# Mutating a minibinder against a bacterial short chain dehydrogenase

A phenylalanine projects from a helix of this bacterial short chain dehydrogenase, offering its ring to a binder. The site also takes in an open strand edge, the loop that follows it and the largely nonpolar face of a second helix. None of the binders described here has been made or assayed, and all structures and binding effects are predictions.

Target sequence: MPDKVYVITGPTSGFGRRTALELAEHGTVVLVGRNAAKLDDVRSSIEGRGGKAVSVLCDLSDLTSVRRAVAQITELGLPITGVLNNAGIFPNRPGTNALG

Starting minibinder, 94 residues: MFFIRLYEENGRLKIEAINEKGEVKTKSIPAKNSKLLPFDLPDSYVDIVLRAMKKYPGLSIGKFENDGKTLLVLIAYDEKEKEPRVIKVERLEN

A model of the two together, with the target as the first chain:
Amino acid sequence: MPDKVYVITGPTSGFGRRTALELAEHGTVVLVGRNAAKLDDVRSSIEGRGGKAVSVLCDLSDLTSVRRAVAQITELGLPITGVLNNAGIFPNRPGTNALG
Amino acid sequence: MFFIRLYEENGRLKIEAINEKGEVKTKSIPAKNSKLLPFDLPDSYVDIVLRAMKKYPGLSIGKFENDGKTLLVLIAYDEKEKEPRVIKVERLEN
């Protein structure tokens, strides 16, 4: 029974990953990031510890992608308790954002 | 629910809040001599962030280098003013 749902961007490495794992002990975690394989790794770690997680693909450098992710999360109909926006956007970087 | 995007553009920090309907509100502040850093913090900050999330349901965290100093900037959505707002700036030990 997940009374609490937390959304976190940038959950795949560093502080974001550690925070996502800790949040998963308090509720369901919606993992938002641009790399499906890395998101799946964190989700598997959470599930391996008995937690629940949902992955949502999002490229934060692309506002259309962000709007799509917001709509996707809203459609889940979950009682969002909090959102941690842990990722930044660095121009001129290919691939994954340095902030995770 | 509010997503917040942080990025630098033309010497300014852009703070964009995106609501559940996909509507965007952007605040732009001067960021000369500032550089958005890859974000990492010690584990001791996890509890602090979790507690802040209960108080600010749209929390964002940025890490900046400014004039040789490393700063942690907490940003939340101000529902009264309908805009993102810097709520705390904390200097990190190097």

Initially, the binder surrounds that phenylalanine, F15, with a loop and a helix, while its fourth strand pairs with target V83 and N85. Each candidate carries mutations made in the running best binder.

## F to L at position 39, M to L at position 53

Binder F39 rests against target F15 and N86, and M53 against target Y6, L23 and G82 through L84. With both mutated, the candidate is predicted to bind more tightly and becomes the running best. L39 keeps both partners, while L53 retains Y6 and G82. Leucine may fit these surfaces more easily, but neither mutation can be credited alone.

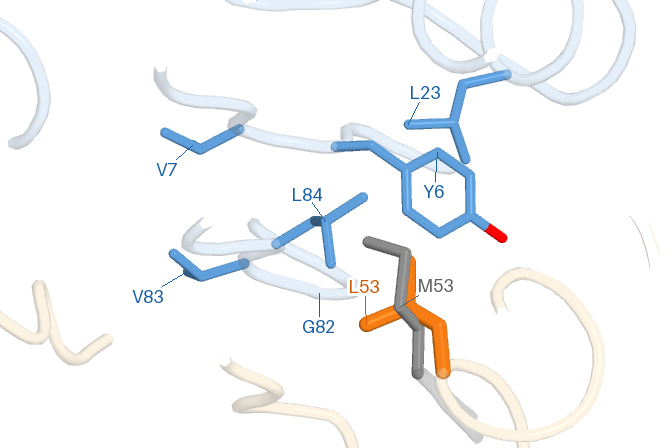
M to L at position 53, with the old side chain gray, the new orange, and target residues including Y6, L23 and G82 blue. In every panel, a dashed line is a polar contact in that particular model; the discussion ignores those that don't recur across predictions.

## G to A at position 22, L to F at position 59, I to A at position 61

The binder's G22 backbone hydrogen-bonds to target R67, while L59 and I61 cover target L84. Introducing these mutations decreases predicted affinity, and they are dropped. The backbone bonds survive and A22 adds contact with R67, but A61 no longer reaches L84. That lost packing may contribute, as may the bulk of F59.

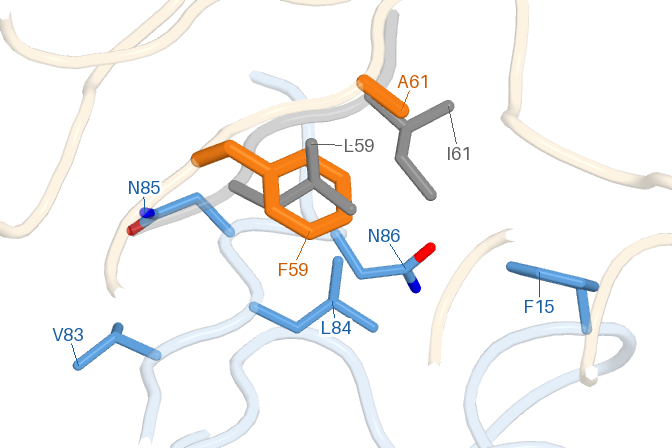
L to F at position 59 and I to A at position 61, beside target F15 and V83 through N86.

## E to Y at position 20, G to S at position 22, L to G at position 41

Binder E20 grazes target V70 and T74, G22 bonds to target R67, and L41 contacts target F15 and R18. The mutations are expected to make the binder far inferior to the running best. Y20 and S22 both bond to R67, but G41 nearly loses F15 and R18. Glycine plausibly uncovers the ring and loosens the loop, although its effect is not isolated.

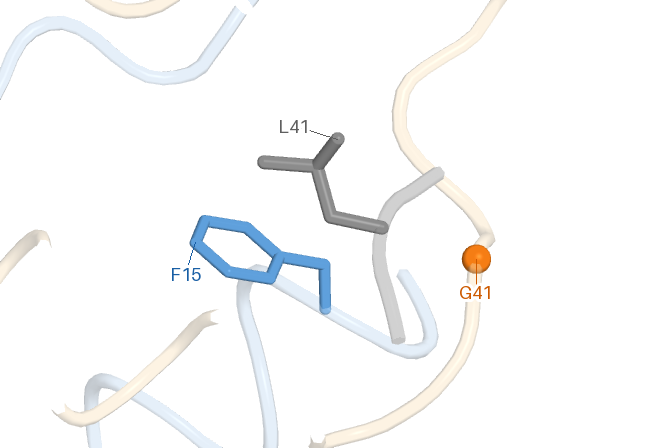
L to G at position 41, beside target F15.

## L to I at position 53, G to S at position 58

Binder L53 meets target Y6 and G82, and G58 skims target V83. This pair yields a binder modelled to be about as tight as the running best, which stays. I53 adds target V83 and L84, while S58 remains peripheral. Losses elsewhere, including binder F3 against target V66, may offset the gain.

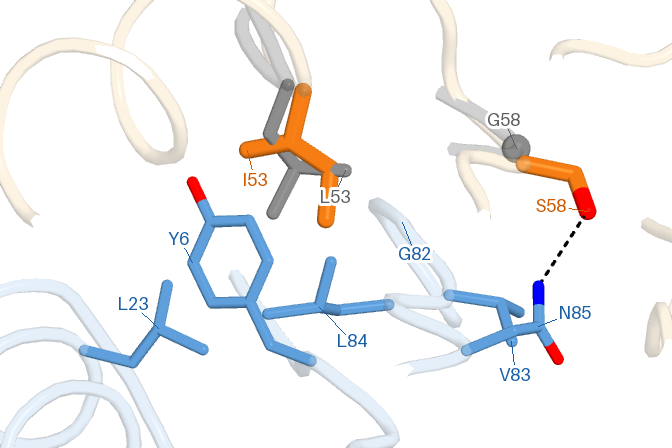
L to I at position 53 and G to S at position 58, near target Y6, L23 and G82 through N85.

## F to M at position 2, P to M at position 42, S to Y at position 60

Binder F2 and S60 hydrogen-bond to target N85, and P42 brushes target F15 and R18. Introducing the mutations leaves computed affinity essentially unchanged, and none is kept. M2 preserves its backbone bond, M42 stays marginal, and Y60 touches N85 without bonding. These side chains appear fairly tolerant of replacement.

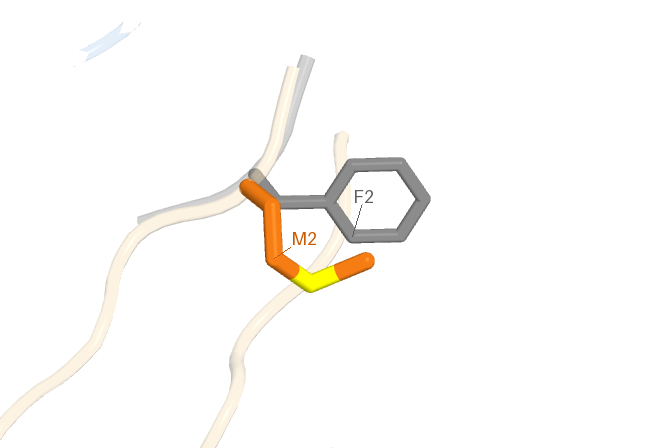
F to M at position 2, with no target residue near enough to draw.

## F to L at position 3, L to I at position 6

Binder F3 lies among target V7, V32, V66, V70 and I73, and L6 shares a backbone bond with target I89. The mutations make a binder predicted to be superior, and both carry forward. L3 settles on V66 and V70, I6 keeps the bond, and binder E20 gains target T74. A smaller nonpolar residue at position 3 may seat better, though I6 could also contribute.

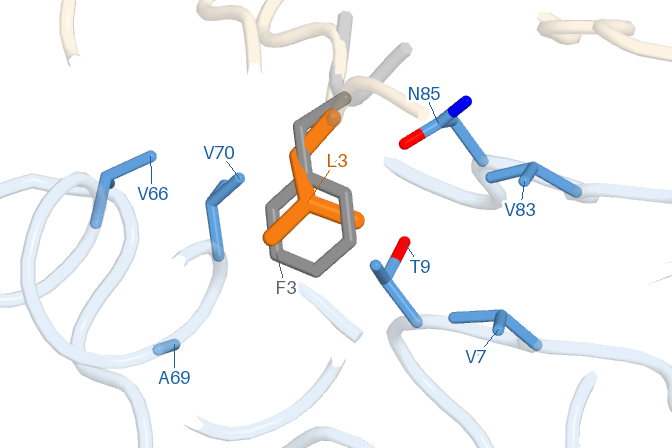
F to L at position 3, among target residues including V7, V66 and V70.

## I to H at position 6, Y to L at position 45

Binder I6 pairs with target I89, and Y45 leans on target F15. Mutating both gives a binder predicted to be looser than the running best. H6 loses the backbone bond and L45 has no lasting target contact. Either loss could matter, with leucine apparently unable to replace the contact between aromatic residues.

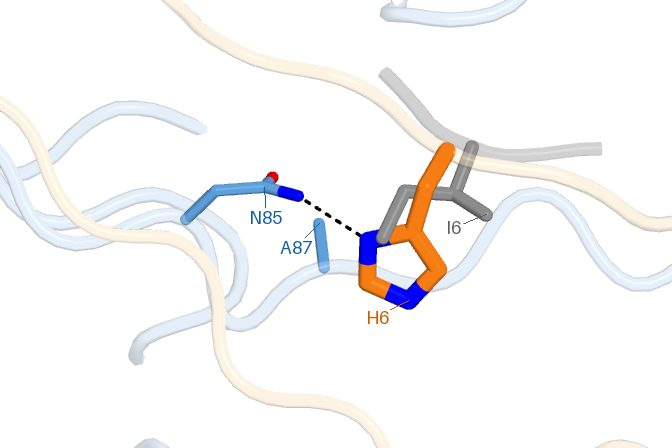
I to H at position 6, near target N85 and A87.

## G to I at position 58

Binder G58 has only glancing contact with target V83. Introducing isoleucine increases predicted affinity, giving a new running best. I58 merely brushes V83 and N85, while binder R5 moves from target I89 to F90 and I6 loses its bond to I89. The contacts do not explain the gain, but a beta-branched residue may steady the pairing strand better than flexible glycine.

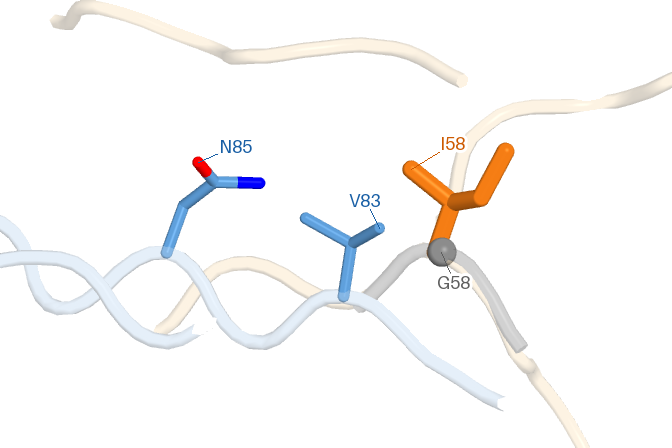
G to I at position 58, beside target V83 and N85.

## L to Y at position 53

In the running best, L53 touches target Y6, G82 and L84. Tyrosine is expected to make the binder far inferior and is not kept. Y53 contacts Y6, G82 and V83 and bonds to the L84 backbone, while binder R5 and Y7 exchange target F90 for I89. The ring may be too large for this recess despite its added hydrogen bond.

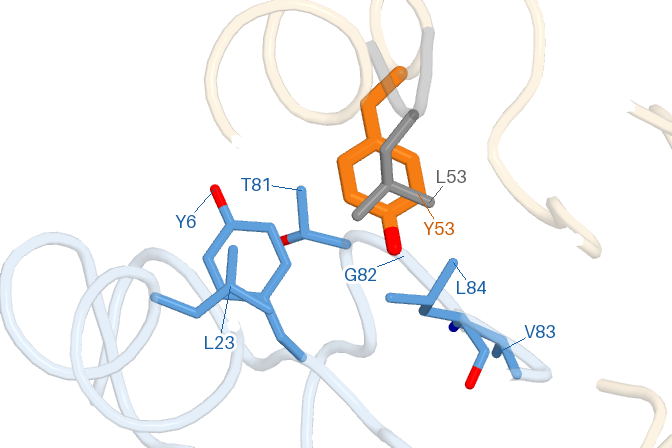
L to Y at position 53, near target Y6, L23 and T81 through L84.

## L to V at position 3, R to G at position 5, Y to D at position 45

Binder L3 contacts target V66 and V70, R5 engages target L60, L63 and F90, and Y45 meets target F15. The resulting candidate is modelled as a far looser binder than the running best. V3 contacts target N85 instead of the helix, G5 holds nothing steadily, and D45 scarcely reaches F15. The penalty probably reflects several weakened patches.

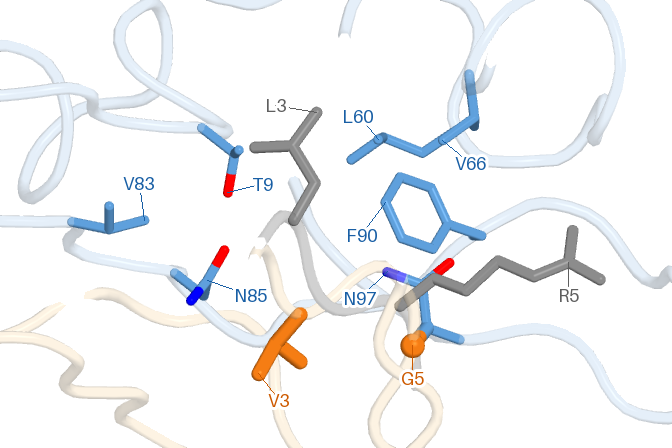
L to V at position 3 and R to G at position 5, with target residues including L60, V66, N85 and F90.

## L to A at position 53, G to A at position 62

Binder L53 sits against target Y6, G82 and L84, and G62 grazes target A87. Introducing the alanines lowers computed affinity, so the running best stands. Neither makes a stable target contact. Alanine is likely too short to fill the recess at position 53, although position 62 may share the cost.

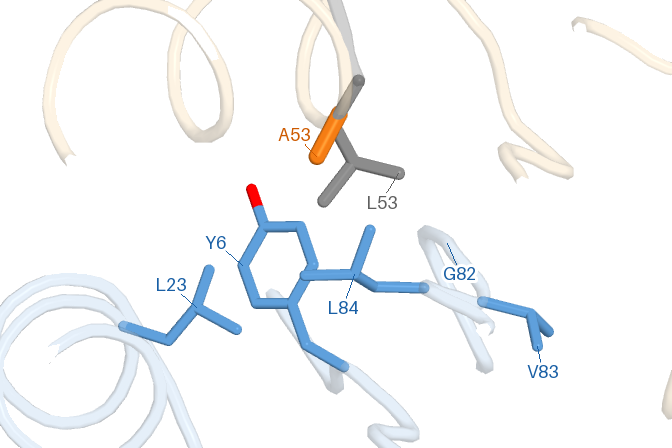
L to A at position 53, near target Y6, L23 and G82 through L84.

## L to F at position 41

Binder L41 lies against target F15. Phenylalanine makes the binder inferior in predicted binding and is discarded. F41 touches F15 and bonds through its backbone to target R18, but binder L39 loses F15. The larger ring seems to crowd out its neighbour.

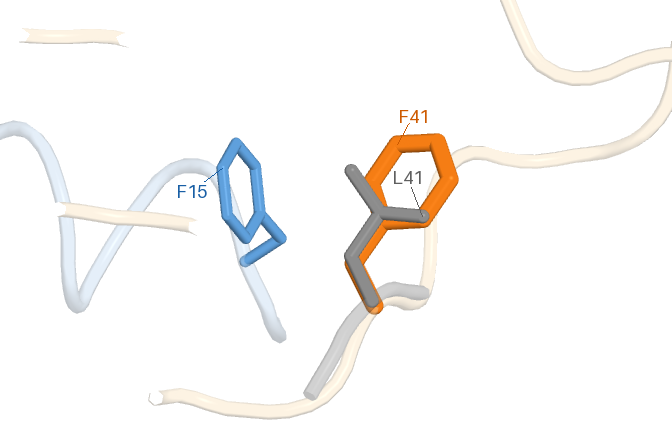
L to F at position 41, beside target F15.

## L to D at position 3

Binder L3 covers target V66 and V70. With aspartate there, the candidate is predicted to bind far more loosely than the running best. D3 only skims target N85 and the binder shifts, with M1 losing target V70 and I73 and I4 losing its bond to N85. The cost of burying a charge against valines is the likely cause.

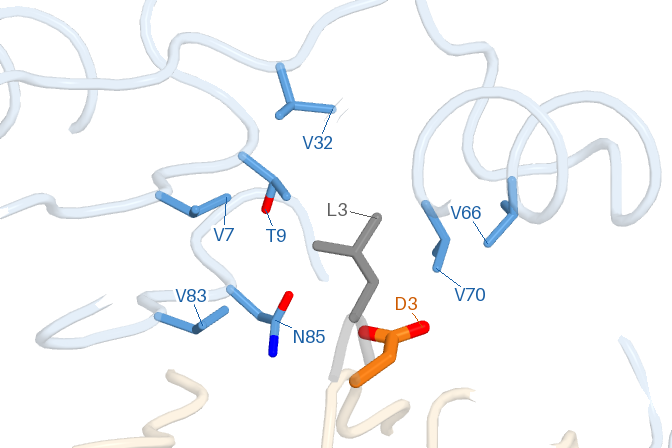
L to D at position 3, among target residues including V66, V70 and N85.

## E to H at position 9, S to I at position 34, K to L at position 54

None of these binder residues touches the target consistently. Introducing the mutations raises predicted affinity, and all enter the running best. H9 and I34 still lack steady contacts, and L54 just brushes target Y6. Elsewhere, binder R5 and L59 gain bonds to target G95 and N85, respectively. The benefit may be indirect and cannot be assigned to one mutation.

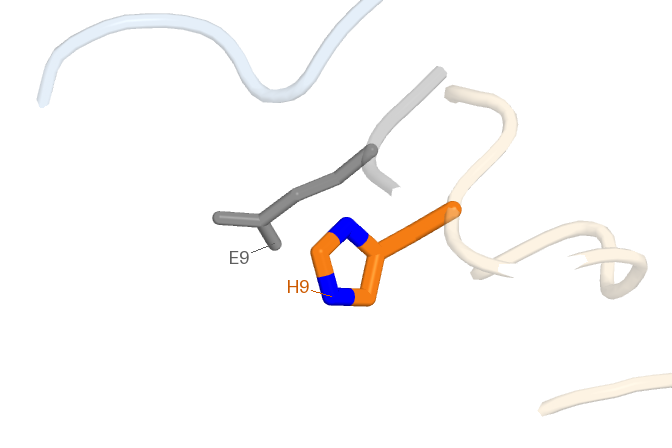
E to H at position 9, with no target residue within drawing range.

## E to P at position 20, L to V at position 41

Binder E20 rests on target T74, while L41 touches target F15 and bonds to R18. The mutations are expected to leave the binder roughly on par with the running best, and are not adopted. P20 largely releases T74, and V41 loses the R18 bond but keeps F15. A smaller aliphatic residue appears sufficient if it still reaches the ring.

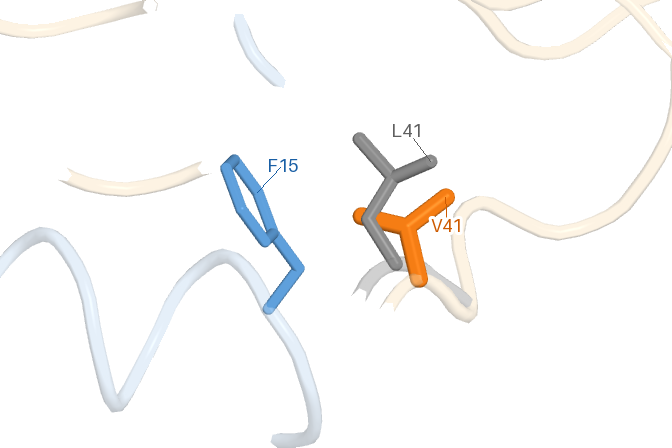
L to V at position 41, beside target F15.

## L to Y at position 59

Binder L59 pairs with the backbone of target V83 and N85 and lies against L84. Tyrosine gives a binder computed to be far looser than the running best. Y59 keeps the N85 bonds but loses the V83 bond and the L84 packing. Together with the earlier phenylalanine candidate, this suggests that aromatic bulk fits poorly here.

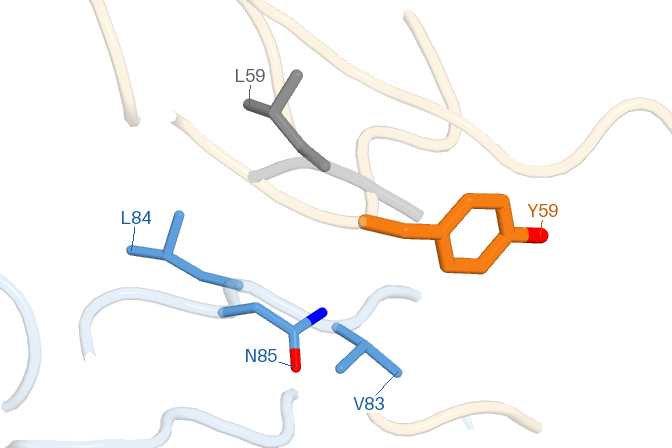
L to Y at position 59, beside target V83, L84 and N85.

## The resulting design and the target's preferences

The best design overall is the candidate mutated at positions 9, 34 and 54, which also inherits L3, I6, L39, L53 and I58. Its interface is confidently modelled, and it is predicted to bind far better than the starting design.

Final sequence: MFLIRIYEHNGRLKIEAINEKGEVKTKSIPAKNIKLLPLDLPDSYVDIVLRALLKYPILSIGKFENDGKTLLVLIAYDEKEKEPRVIKVERLEN

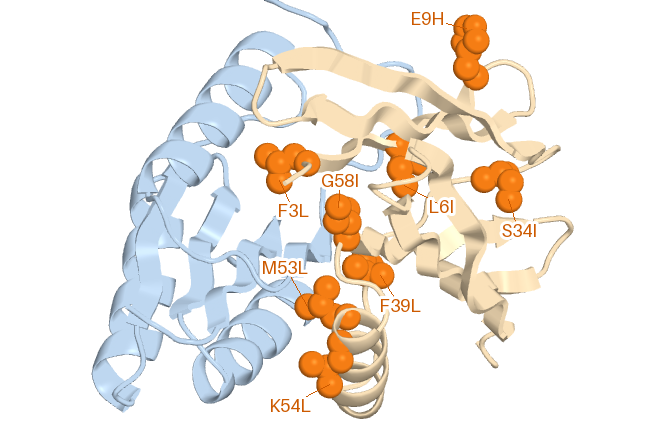
The final complex, with the target pale blue, the binder pale orange and side chains that differ from the start as orange spheres.

The predictions favor a binder that pairs with the backbone of target V83 and N85 and flanks that strand with medium-sized aliphatic side chains. Binder L59 and I61 cover target L84, and isoleucine is preferred to glycine at position 58. Leucine suits position 3, against target V66 and V70, and leucine or probably isoleucine suits position 53, beside target Y6 and G82. Target F15 is best met by leucine or valine at position 41. Combined mutations also support, less directly, keeping binder Y45 on F15 and binder R5 against target L60, L63 and F90.

The predictions disfavor aspartate at position 3 and the aromatic replacements tried at positions 41, 53 and 59. With less certainty, they also argue against shrinking positions 5, 41, 53 or 61 to glycine or alanine, which leaves the target's nonpolar surface uncovered.